Q: The target is the tellurium resistance protein TerD, and a 64-residue minibinder covers one patch of it, made mostly of loops with a few helix and strand residues. The two starting sequences come first.
Target, TerD: MGITLSKGQKVDLTKGNPGLKNILVGLGWDTNKYDGGFDFDLDTAAFLTGASGSVTNDGDFVFYNNLKHTSGAVEHLGDNRTGEGDGDDEQIVVDLSKIPGEISKISFTVTIHDATERRQNFGQVSNSYIRIVDKDTNEELIKYELGEDFSIETAIVVAEIYKHNGEWKFNALGSGFEGGLAALCGNFGINL
Binder, starting design: SPEAMRELIELEERVEEKFAVFKFWRDKLERDPGSPIADKAKHDLAYEQWDTARIMLRNFLKSQ

The two are predicted to dock like this:
Amino acid sequence: MGITLSKGQKVDLTKGNPGLKNILVGLGWDTNKYDGGFDFDLDTAAFLTGASGSVTNDGDFVFYNNLKHTSGAVEHLGDNRTGEGDGDDEQIVVDLSKIPGEISKISFTVTIHDATERRQNFGQVSNSYIRIVDKDTNEELIKYELGEDFSIETAIVVAEIYKHNGEWKFNALGSGFEGGLAALCGNFGINL
Amino acid sequence: SPEAMRELIELEERVEEKFAVFKFWRDKLERDPGSPIADKAKHDLAYEQWDTARIMLRNFLKSQ
């Protein structure tokens, strides 16, 4: 059975699963019933970075308008229909064996569309989570439920996988930002 | 009322303004399939802002 993490916890991903190659990253959330002029519109993304902590190649930002990383290692599935856990709102697949050698971290994020003008923030979103599934065995390995109060934040770096001593590890971050996608992109060196 | 008419004009102008920004990025991406990733992100942000403006106008009209 998988491991459920709290904010700030780090666990081995590949060391405890030596054959692990293909993972499914599932992200989910609930939004309250309509109580304002706007439905909630949330997006997920992945940022691939190396030692600098910033994106250095143009395609290293994987999101709605750039679904497949050029290496083939990361793909955002858009409309999710992979089957397991039909509760996931969005899914990203990662082939760990194809990640370029200079990439040491993949950060998984969620943002709210135009949140400031819509008067929306993550304080109005509930039951947010990220989960890691071994795509080859369909076994859920890790789950991190965002139990944090994000009363002003409009973007979150939910978690990252990172390379340490030749092995991949998972870090449950839950780091919130004001300023939505632009602030998130700035955090990773993309100037919007 | 005069206040309602003024707000309608402001909301319509905002929709037009946001559409112009969105159109600029849409047209740029259509001209250049190899556009930088930042331009693709700017296009998405502009679309969001235009969509917000349209919904605000719609909600205002429903409230009248």
């Amino acid at each position: 059975m998988g491991i459920t993490l709290s904010k700030g916890q780090k666990v081995d991903l590949t060391k405890g699963n030596p054959g692990l190659k293909n993972i499914l990253v599932g992200l989910g959330w609930d939004t309250n019933k309509y109580d304002g002029g706007f439905d909630f519109d949330l997006d997920t993304a992945a940022f691939l970075t190396g030692a600098s902590g910033s994106v250095t190649n143009d395609g290293d930002f994987v999101f709605y308008n750039n679904l497949k990383h050029t290496s083939g290692a990361v793909e955002h599935l858009g409309d999710n229909r992979t089957g397991e856990g039909d509760g996931d709102d969005e899914q990203i697949v990662v082939d760990l064996s194809k990640i370029p050698g200079e990439i040491s971290k993949i950060s998984f994020t969620v943002t709210i569309h135009d949140a400031t003008e819509r008067r929306q923030n993550f304080g109005q979103v509930s039951n947010s989570y990220i989960r890691i599934v071994d795509k080859d065995t369909n076994e859920e390995l890790i789950k991190y439920e965002l139990g944090e109060d994000f009363s002003i934040e409009t973007a979150i770096v939910v978690a990252e996988i990172y390379k340490h001593n030749g092995e991949w590890k998972f870090n449950a971050l839950g780091s919130g930002f004001e300023g939505g996608l632009a602030a998130l992109c700035g955090n990773f060196g993309i100037n919007l | 009322s005069p206040e309602a008419m003024r707000e309608l004009i402001e909301l319509e102008e905002r929709v037009e303004e946001k559409f112009a920004v969105f159109k600029f990025w849409r047209d740029k991406l259509e001209r250049d399939p190899g556009s930088p990733i930042a331009d693709k992100a700017k296009h998405d942000l502009a679309y969001e802002q235009w969509d917000t403006a349209r919904i605000m106008l719609r909600n205002f009209l429903k409230s009248q």
What does that patch offer, and how does the binder meet it?

A: The target's patch has a greasy part, with Phe61, Phe63, Leu181, Cys185 and Leu192, and a polar, charged part, with Asp43, Asn65, His113, Asp114, Glu117 and Arg118. Target Phe38 adds another hydrophobic spot. The binder lays its second helix across all of this. Binder Ile37 sits against target Phe61 and Phe63, binder Leu45 against target Leu181, and binder Ile55 and Met56 against target Phe38. Binder Asp51 forms a salt bridge with target Arg118, and binder Arg14, from the first helix, forms one with target Glu117. The structures are computed, and so are the outcomes: each is a predicted shift in binding, not one observed in an experiment.

Q: The first candidate is p.Asp44Gln, in the middle of helix 2. What does losing that charge do?

A: It is predicted to strengthen binding, so Gln44 joins the template. Binder Asp44 hydrogen-bonds to target Asn65; Gln44 makes only light contacts, with target Asp43 and Asn65 among its neighbours. Nearby, binder His43 and the backbone of binder Lys40 gain hydrogen bonds to Asn65, while the backbone bond from binder Ile37 to target Asp58 disappears. A likely reason for the gain is that a negative charge no longer sits near target Asp43.

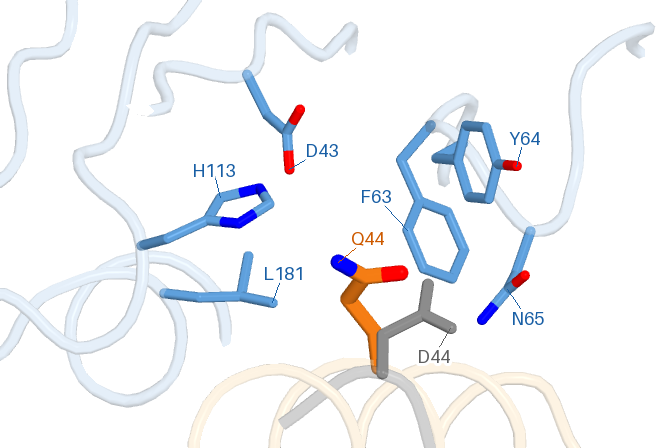
p.Asp44Gln, with the old side chain in gray, the new one in orange and target residues including Asp43, Asn65 and His113 in blue. The close-ups each come from a single predicted structure, whose polar contacts are dashed; some don't hold up in repeat predictions, and the text doesn't count them.

Q: Next comes p.Pro36Ala/p.Glu48Asp. One substitution is in the loop before helix 2; the other shortens an acid within the helix. Does the template tolerate the pair?

A: The pair is predicted to weaken binding, and the template stays as it is. Position 36 grazes target Asp58 both before and after. At 48, the template's Glu lies against target His113, and its side chain hydrogen-bonds to the backbone of target Asp114, while its own backbone bonds to target Arg118. Asp48 keeps the His113 contact and adds a hydrogen bond there, but loses the other two bonds. The shorter side chain may reach less far, though the pair cannot show which substitution matters.

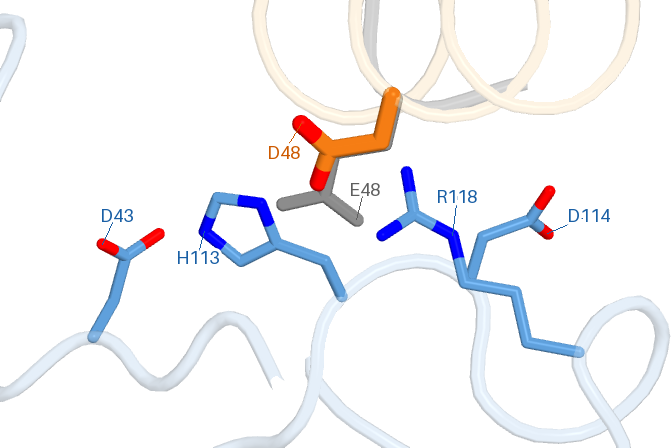
p.Glu48Asp beside target Asp43, His113, Asp114 and Arg118.

Q: What about p.Glu7Arg/p.Gln44Tyr, a charge reversal on helix 1 with an aromatic ring placed at 44?

A: This candidate is predicted to weaken binding greatly, and neither substitution is kept. Binder Glu7 has no lasting contact with the target, whereas Gln44 lies lightly among target Asp43, Asn65, His113 and Leu181. With both changes, the prediction no longer settles on a reliable placement of the binder, so there are no new contacts to interpret. The pair alone does not say which residue is responsible.

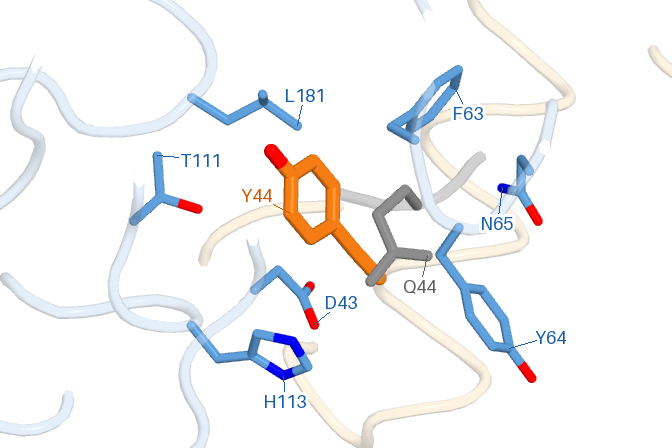
p.Gln44Tyr laid onto the earlier design's pose, near target Asp43, Phe63, Asn65 and His113.

Q: Binder Ala38 lies near the start of helix 2, by the target's C-terminal tail. Does p.Ala38Leu make use of that greasy neighbour, target Leu192?

A: It does touch it, yet the substitution is predicted to weaken binding greatly, and Ala38 remains. Ala38 only brushes target Ile190, Asn191 and Leu192, while Leu38 rests firmly against Leu192. The backbone of binder Ile37 also regains its bond to target Asp58, but that of Glu48 loses its bond to target Arg118. The contacts do not account for so large a drop; the bulk of Leu may be hard to fit here.

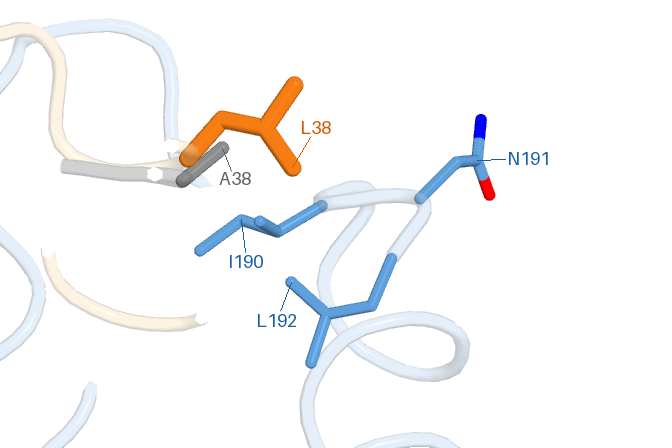
p.Ala38Leu near target Ile190, Asn191 and Leu192.

Q: One turn further along is binder Ala41. How does p.Ala41Val fare?

A: It is predicted to strengthen binding, and Val41 enters the template. Ala41 meets only target Leu192. Val41 reaches target Phe61, Phe63, Leu181 and Cys185 as well, all of them largely hydrophobic. The modest extra size probably helps by covering more of this greasy surface.

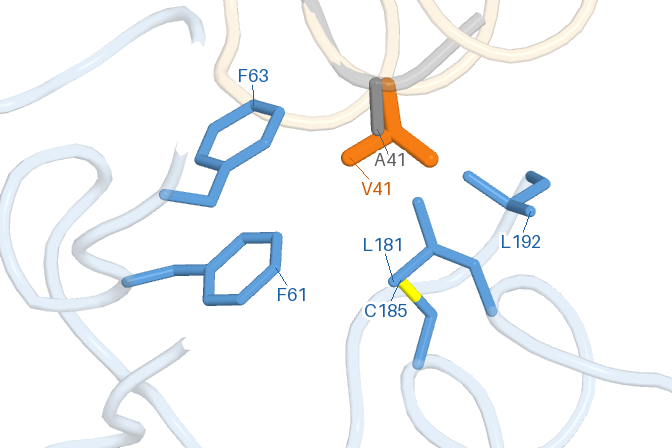
p.Ala41Val facing target Phe61, Phe63, Leu181, Cys185 and Leu192.

Q: Binder Glu48 sits close to target Asp43, which carries the same charge. Does p.Glu48Tyr relieve that?

A: It removes the like charge, but predicted binding is essentially unchanged, so Glu48 stays. Tyr48 lies against target Asp41 and His113, and binder Gln44 gains contacts with target Phe63 and His113. In exchange, Glu48's bonds to the Asp114 backbone and to Arg118 are gone, as is binder Ile37's contact with target Ile190. Gains and losses plausibly offset each other.

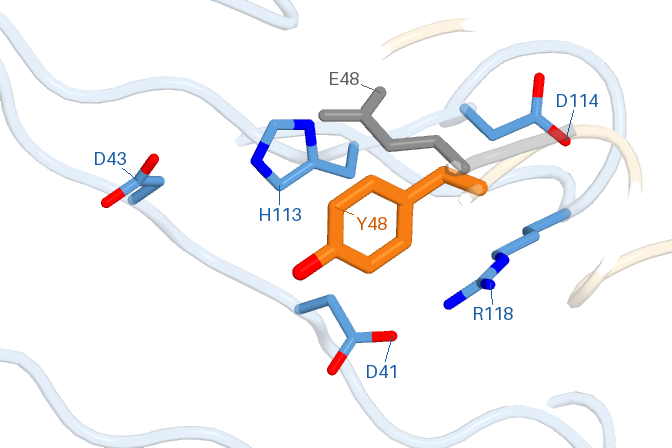
p.Glu48Tyr among target Asp41, Asp43, His113, Asp114 and Arg118.

Q: The next candidate is p.His43Phe/p.Gln49Lys, which puts an aromatic ring near target Asn65 and a positive charge near target Asp114. What follows?

A: Together they are predicted to strengthen binding, and both are carried forward. His43 hydrogen-bonds to target Asn65; Phe43 gives that up and stacks its bulk against the same residue instead. Gln49 only skims target Asp114, while Lys49 forms a salt bridge with it. Binder Gln44 now hydrogen-bonds to Asn65, as the backbone of Lys40 ceases to. Opposite charges at 49 are a reasonable source of the gain, but the two substitutions are never separated.

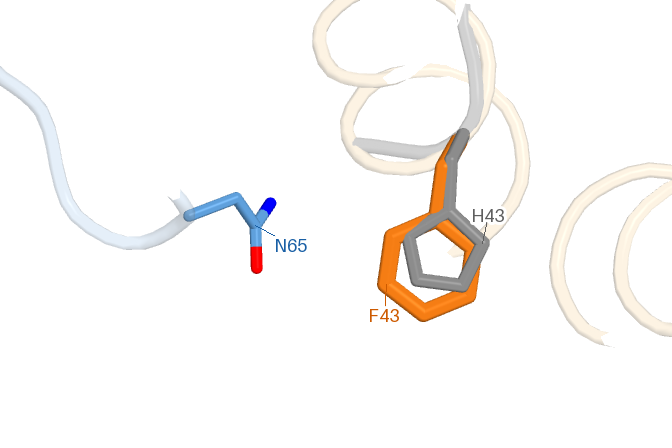
p.His43Phe next to target Asn65.

Q: With target Asp43 so near, p.Gln44Arg/p.Ile55Thr offers it a positive partner, while trimming a hydrophobic side chain further down the helix. Is that a good trade?

A: No: the pair is predicted to weaken binding, and the template is unchanged. Arg44 does form a salt bridge with target Asp43 and a hydrogen bond to target His113, and it lies along Asn65. But binder Phe43 loses its contact with Asn65. Thr55 still touches target Phe38, as Ile55 does, though it is smaller and more polar. Either change could be the cost; what is clear is that a new salt bridge does not rescue the pair.

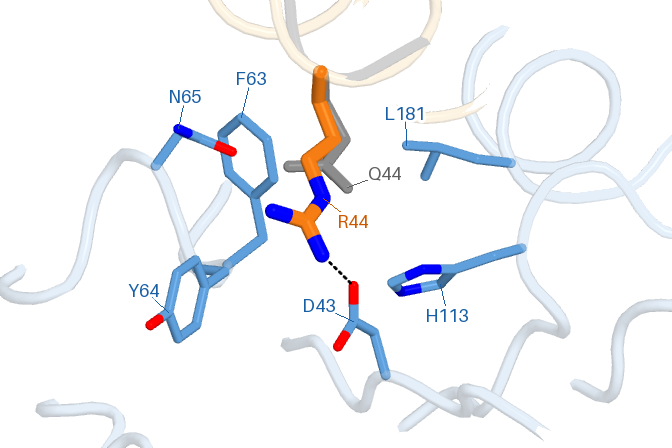
p.Gln44Arg near target Asp43, Asn65 and His113.

Q: What if two charges are neutralised at once, with p.Lys40Gln/p.Glu48Asn?

A: That candidate is predicted to weaken binding greatly, and neither change is kept. Lys40 lies over target Phe63, but Gln40 has only faint contact with Phe63, Asn65 and Asn66. Asn48 keeps its place against target His113 but loses the bonds to the Asp114 backbone and to Arg118. Binder Gln44 also drops its hydrogen bond to Asn65. Several contacts thin out together, which fits the result without assigning it to one residue.

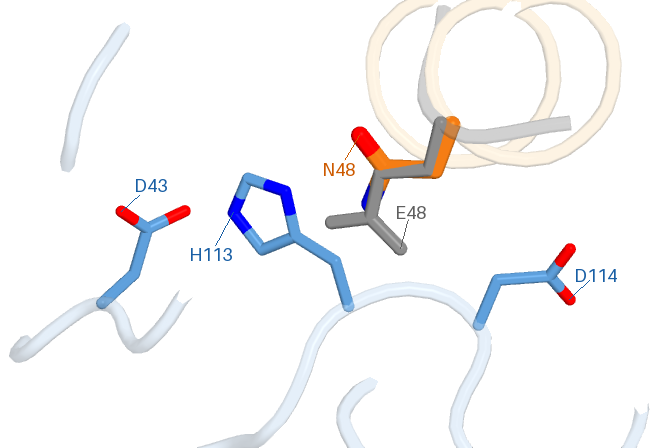
p.Glu48Asn beside target Asp43, His113 and Asp114.

Q: Position 44 comes up again, this time on its own: p.Gln44Tyr. Does the ring work without any other change?

A: It is predicted to weaken binding greatly, and Gln44 stays. Gln44's hydrogen bond to target Asn65 has no modelled replacement, because the binder again lacks a dependable predicted placement. This isolates the substitution: Tyr44 alone is enough to cause a large loss in this template. Its size is a likely problem.

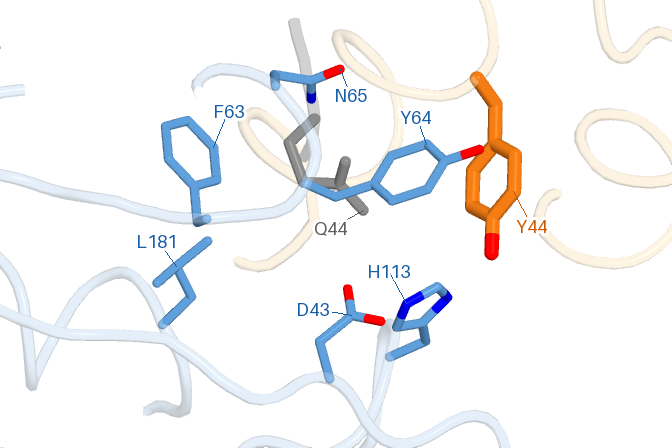
p.Gln44Tyr laid onto the earlier design's pose, near target Asp43, Asn65, His113 and Leu181.

Q: Binder Leu45 faces target Leu181. What happens with p.Leu45Asn?

A: The substitution is predicted to weaken binding greatly, so Leu45 is retained. Leu45 nestles against Leu181, whereas Asn45 keeps no stable contact with the target. Binder Ala38 gains contact with target Leu192, which does not compensate, and the backbone bond from Glu48 to Arg118 is lost. A polar side chain is probably a poor match for this greasy spot.

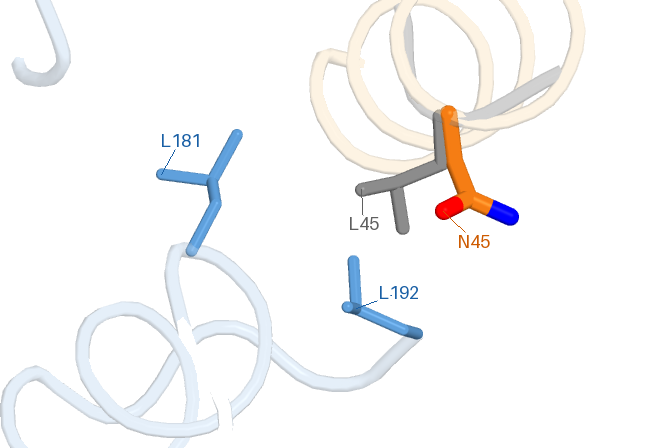
p.Leu45Asn near target Leu181 and Leu192.

Q: Binder Thr52 both hydrogen-bonds and touches hydrophobic surface. Can p.Thr52Asn do the same?

A: On paper it nearly does, yet it is predicted to weaken binding greatly, and Thr52 stays. Both residues hydrogen-bond to target Asp114 and Arg118 and touch target Phe38. Asn52 also leans on Asp114 and Arg118, but it leaves target Glu117, and the Glu48 backbone bond to Arg118 goes. Those losses look too small to explain the drop; the loss of Thr's methyl group may contribute.

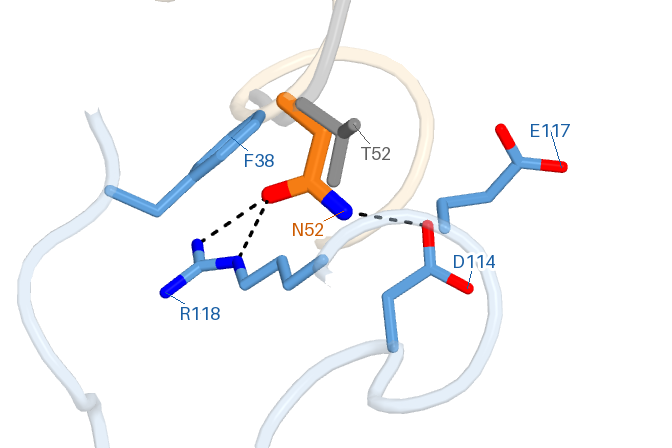
p.Thr52Asn among target Phe38, Asp114, Glu117 and Arg118.

Q: How about p.Lys40Asp/p.Phe43Asn, which makes both positions near target Asn65 small and polar?

A: The pair is predicted to weaken binding, and the template holds. Asp40 still rests on target Phe63, and its backbone bonds to Asn65. Asn43, however, hardly meets Asn65, where Phe43 lies snugly. Binder Gln44 loses its hydrogen bond to Asn65, and binder Ile37 its contact with target Asn66. Less side-chain bulk at 43 may matter, but the charge reversal at 40 is not ruled out.

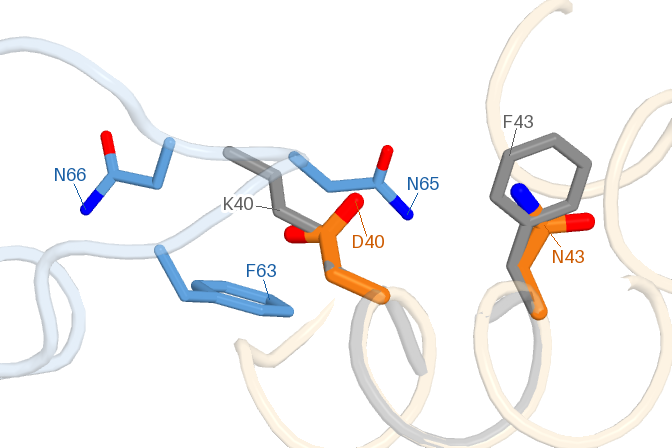
p.Lys40Asp/p.Phe43Asn around target Phe63, Asn65 and Asn66.

Q: And p.Lys40Arg/p.Lys42Arg, which keeps both positive charges?

A: Predicted binding holds level, so the lysines stay. Arg40 keeps to target Phe63, adds contact with Asn65 and hydrogen-bonds to its backbone. Arg42 remains against target Leu192 and bonds to the backbone of target Asn191. The added contacts bring no predicted benefit, perhaps because the charge is the same as before.

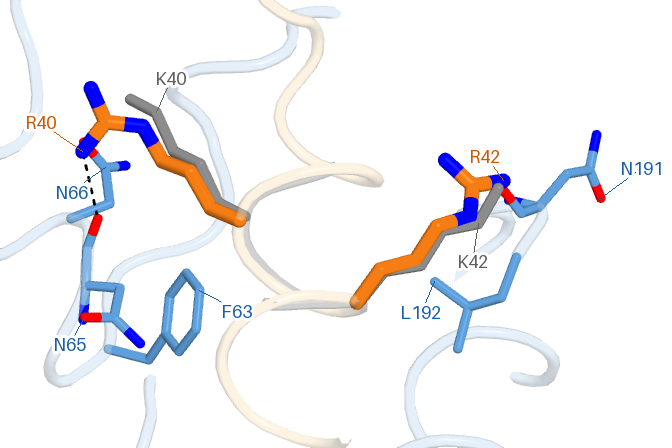
p.Lys40Arg/p.Lys42Arg near target Phe63, Asn65, Asn191 and Leu192.

Q: Position 38 returns with a smaller branched side chain, p.Ala38Val. Does it behave like Leu?

A: It does not: predicted binding is about the same, and Ala38 is kept. Val38 settles against target Leu192, where Ala38 merely grazes it. Binder Gln44 picks up a hydrogen bond to target Asp43 and contact with Leu181. Val is smaller than Leu, which may be why it is tolerated, but the extra contact earns nothing.

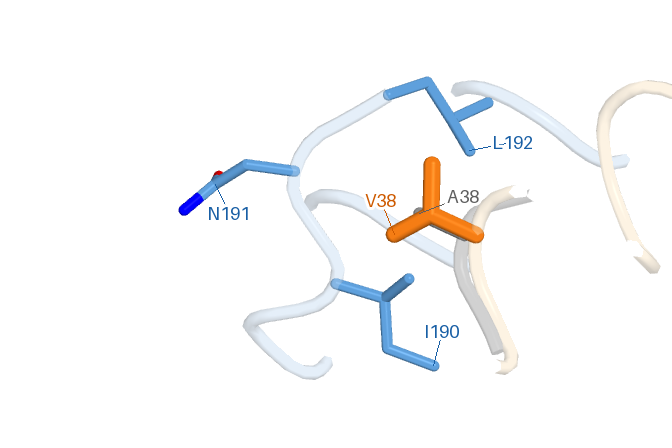
p.Ala38Val near target Ile190, Asn191 and Leu192.

Q: Which design stands as the overall best, then?

A: It is the template carrying p.Ala41Val/p.His43Phe/p.Asp44Gln/p.Gln49Lys, predicted to bind far more strongly than the start.
Binder, final design: SPEAMRELIELEERVEEKFAVFKFWRDKLERDPGSPIADKVKFQLAYEKWDTARIMLRNFLKSQ

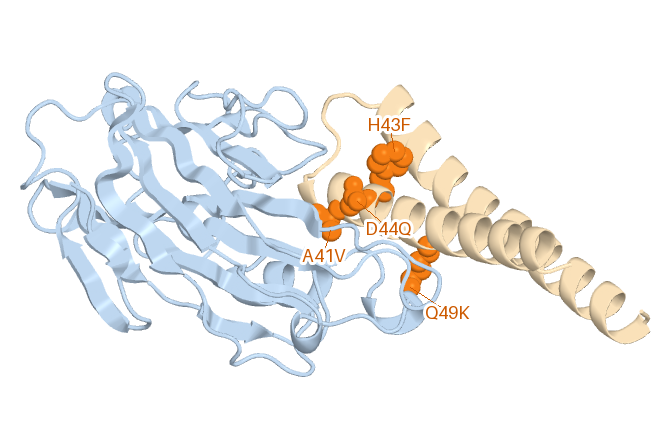
The whole final complex, with the target in pale blue, the binder in pale orange and the side chains that differ from the start as orange spheres.

Q: What does this target want from a binder?

A: The predictions favor a helix with a hydrophobic stripe. Position 45 needs a greasy side chain such as Leu against target Leu181, and 41 gains from Val over Ala. Position 38 should stay small: Ala and Val do equally well, Leu does badly. At 44, Gln is favored over Asp, and Tyr is to be avoided; Arg fails only alongside a change at 55, so its own effect is open.

Around the target's charges, Thr52 is worth keeping, since even the similar Asn is costly. Lys49 suits target Asp114, and Phe43 suits Asn65, though their shares of the joint gain are unknown. At 48, Glu and Tyr come out level, while Asp and Asn appear only in losing pairs. At 40, Lys or Arg is the safe choice, with Gln and Asp again seen only in losing pairs. Binder Arg14 and Asp51 form salt bridges with target Glu117 and Arg118, but no candidate tests them. Above all, an added contact is no guarantee of stronger predicted binding.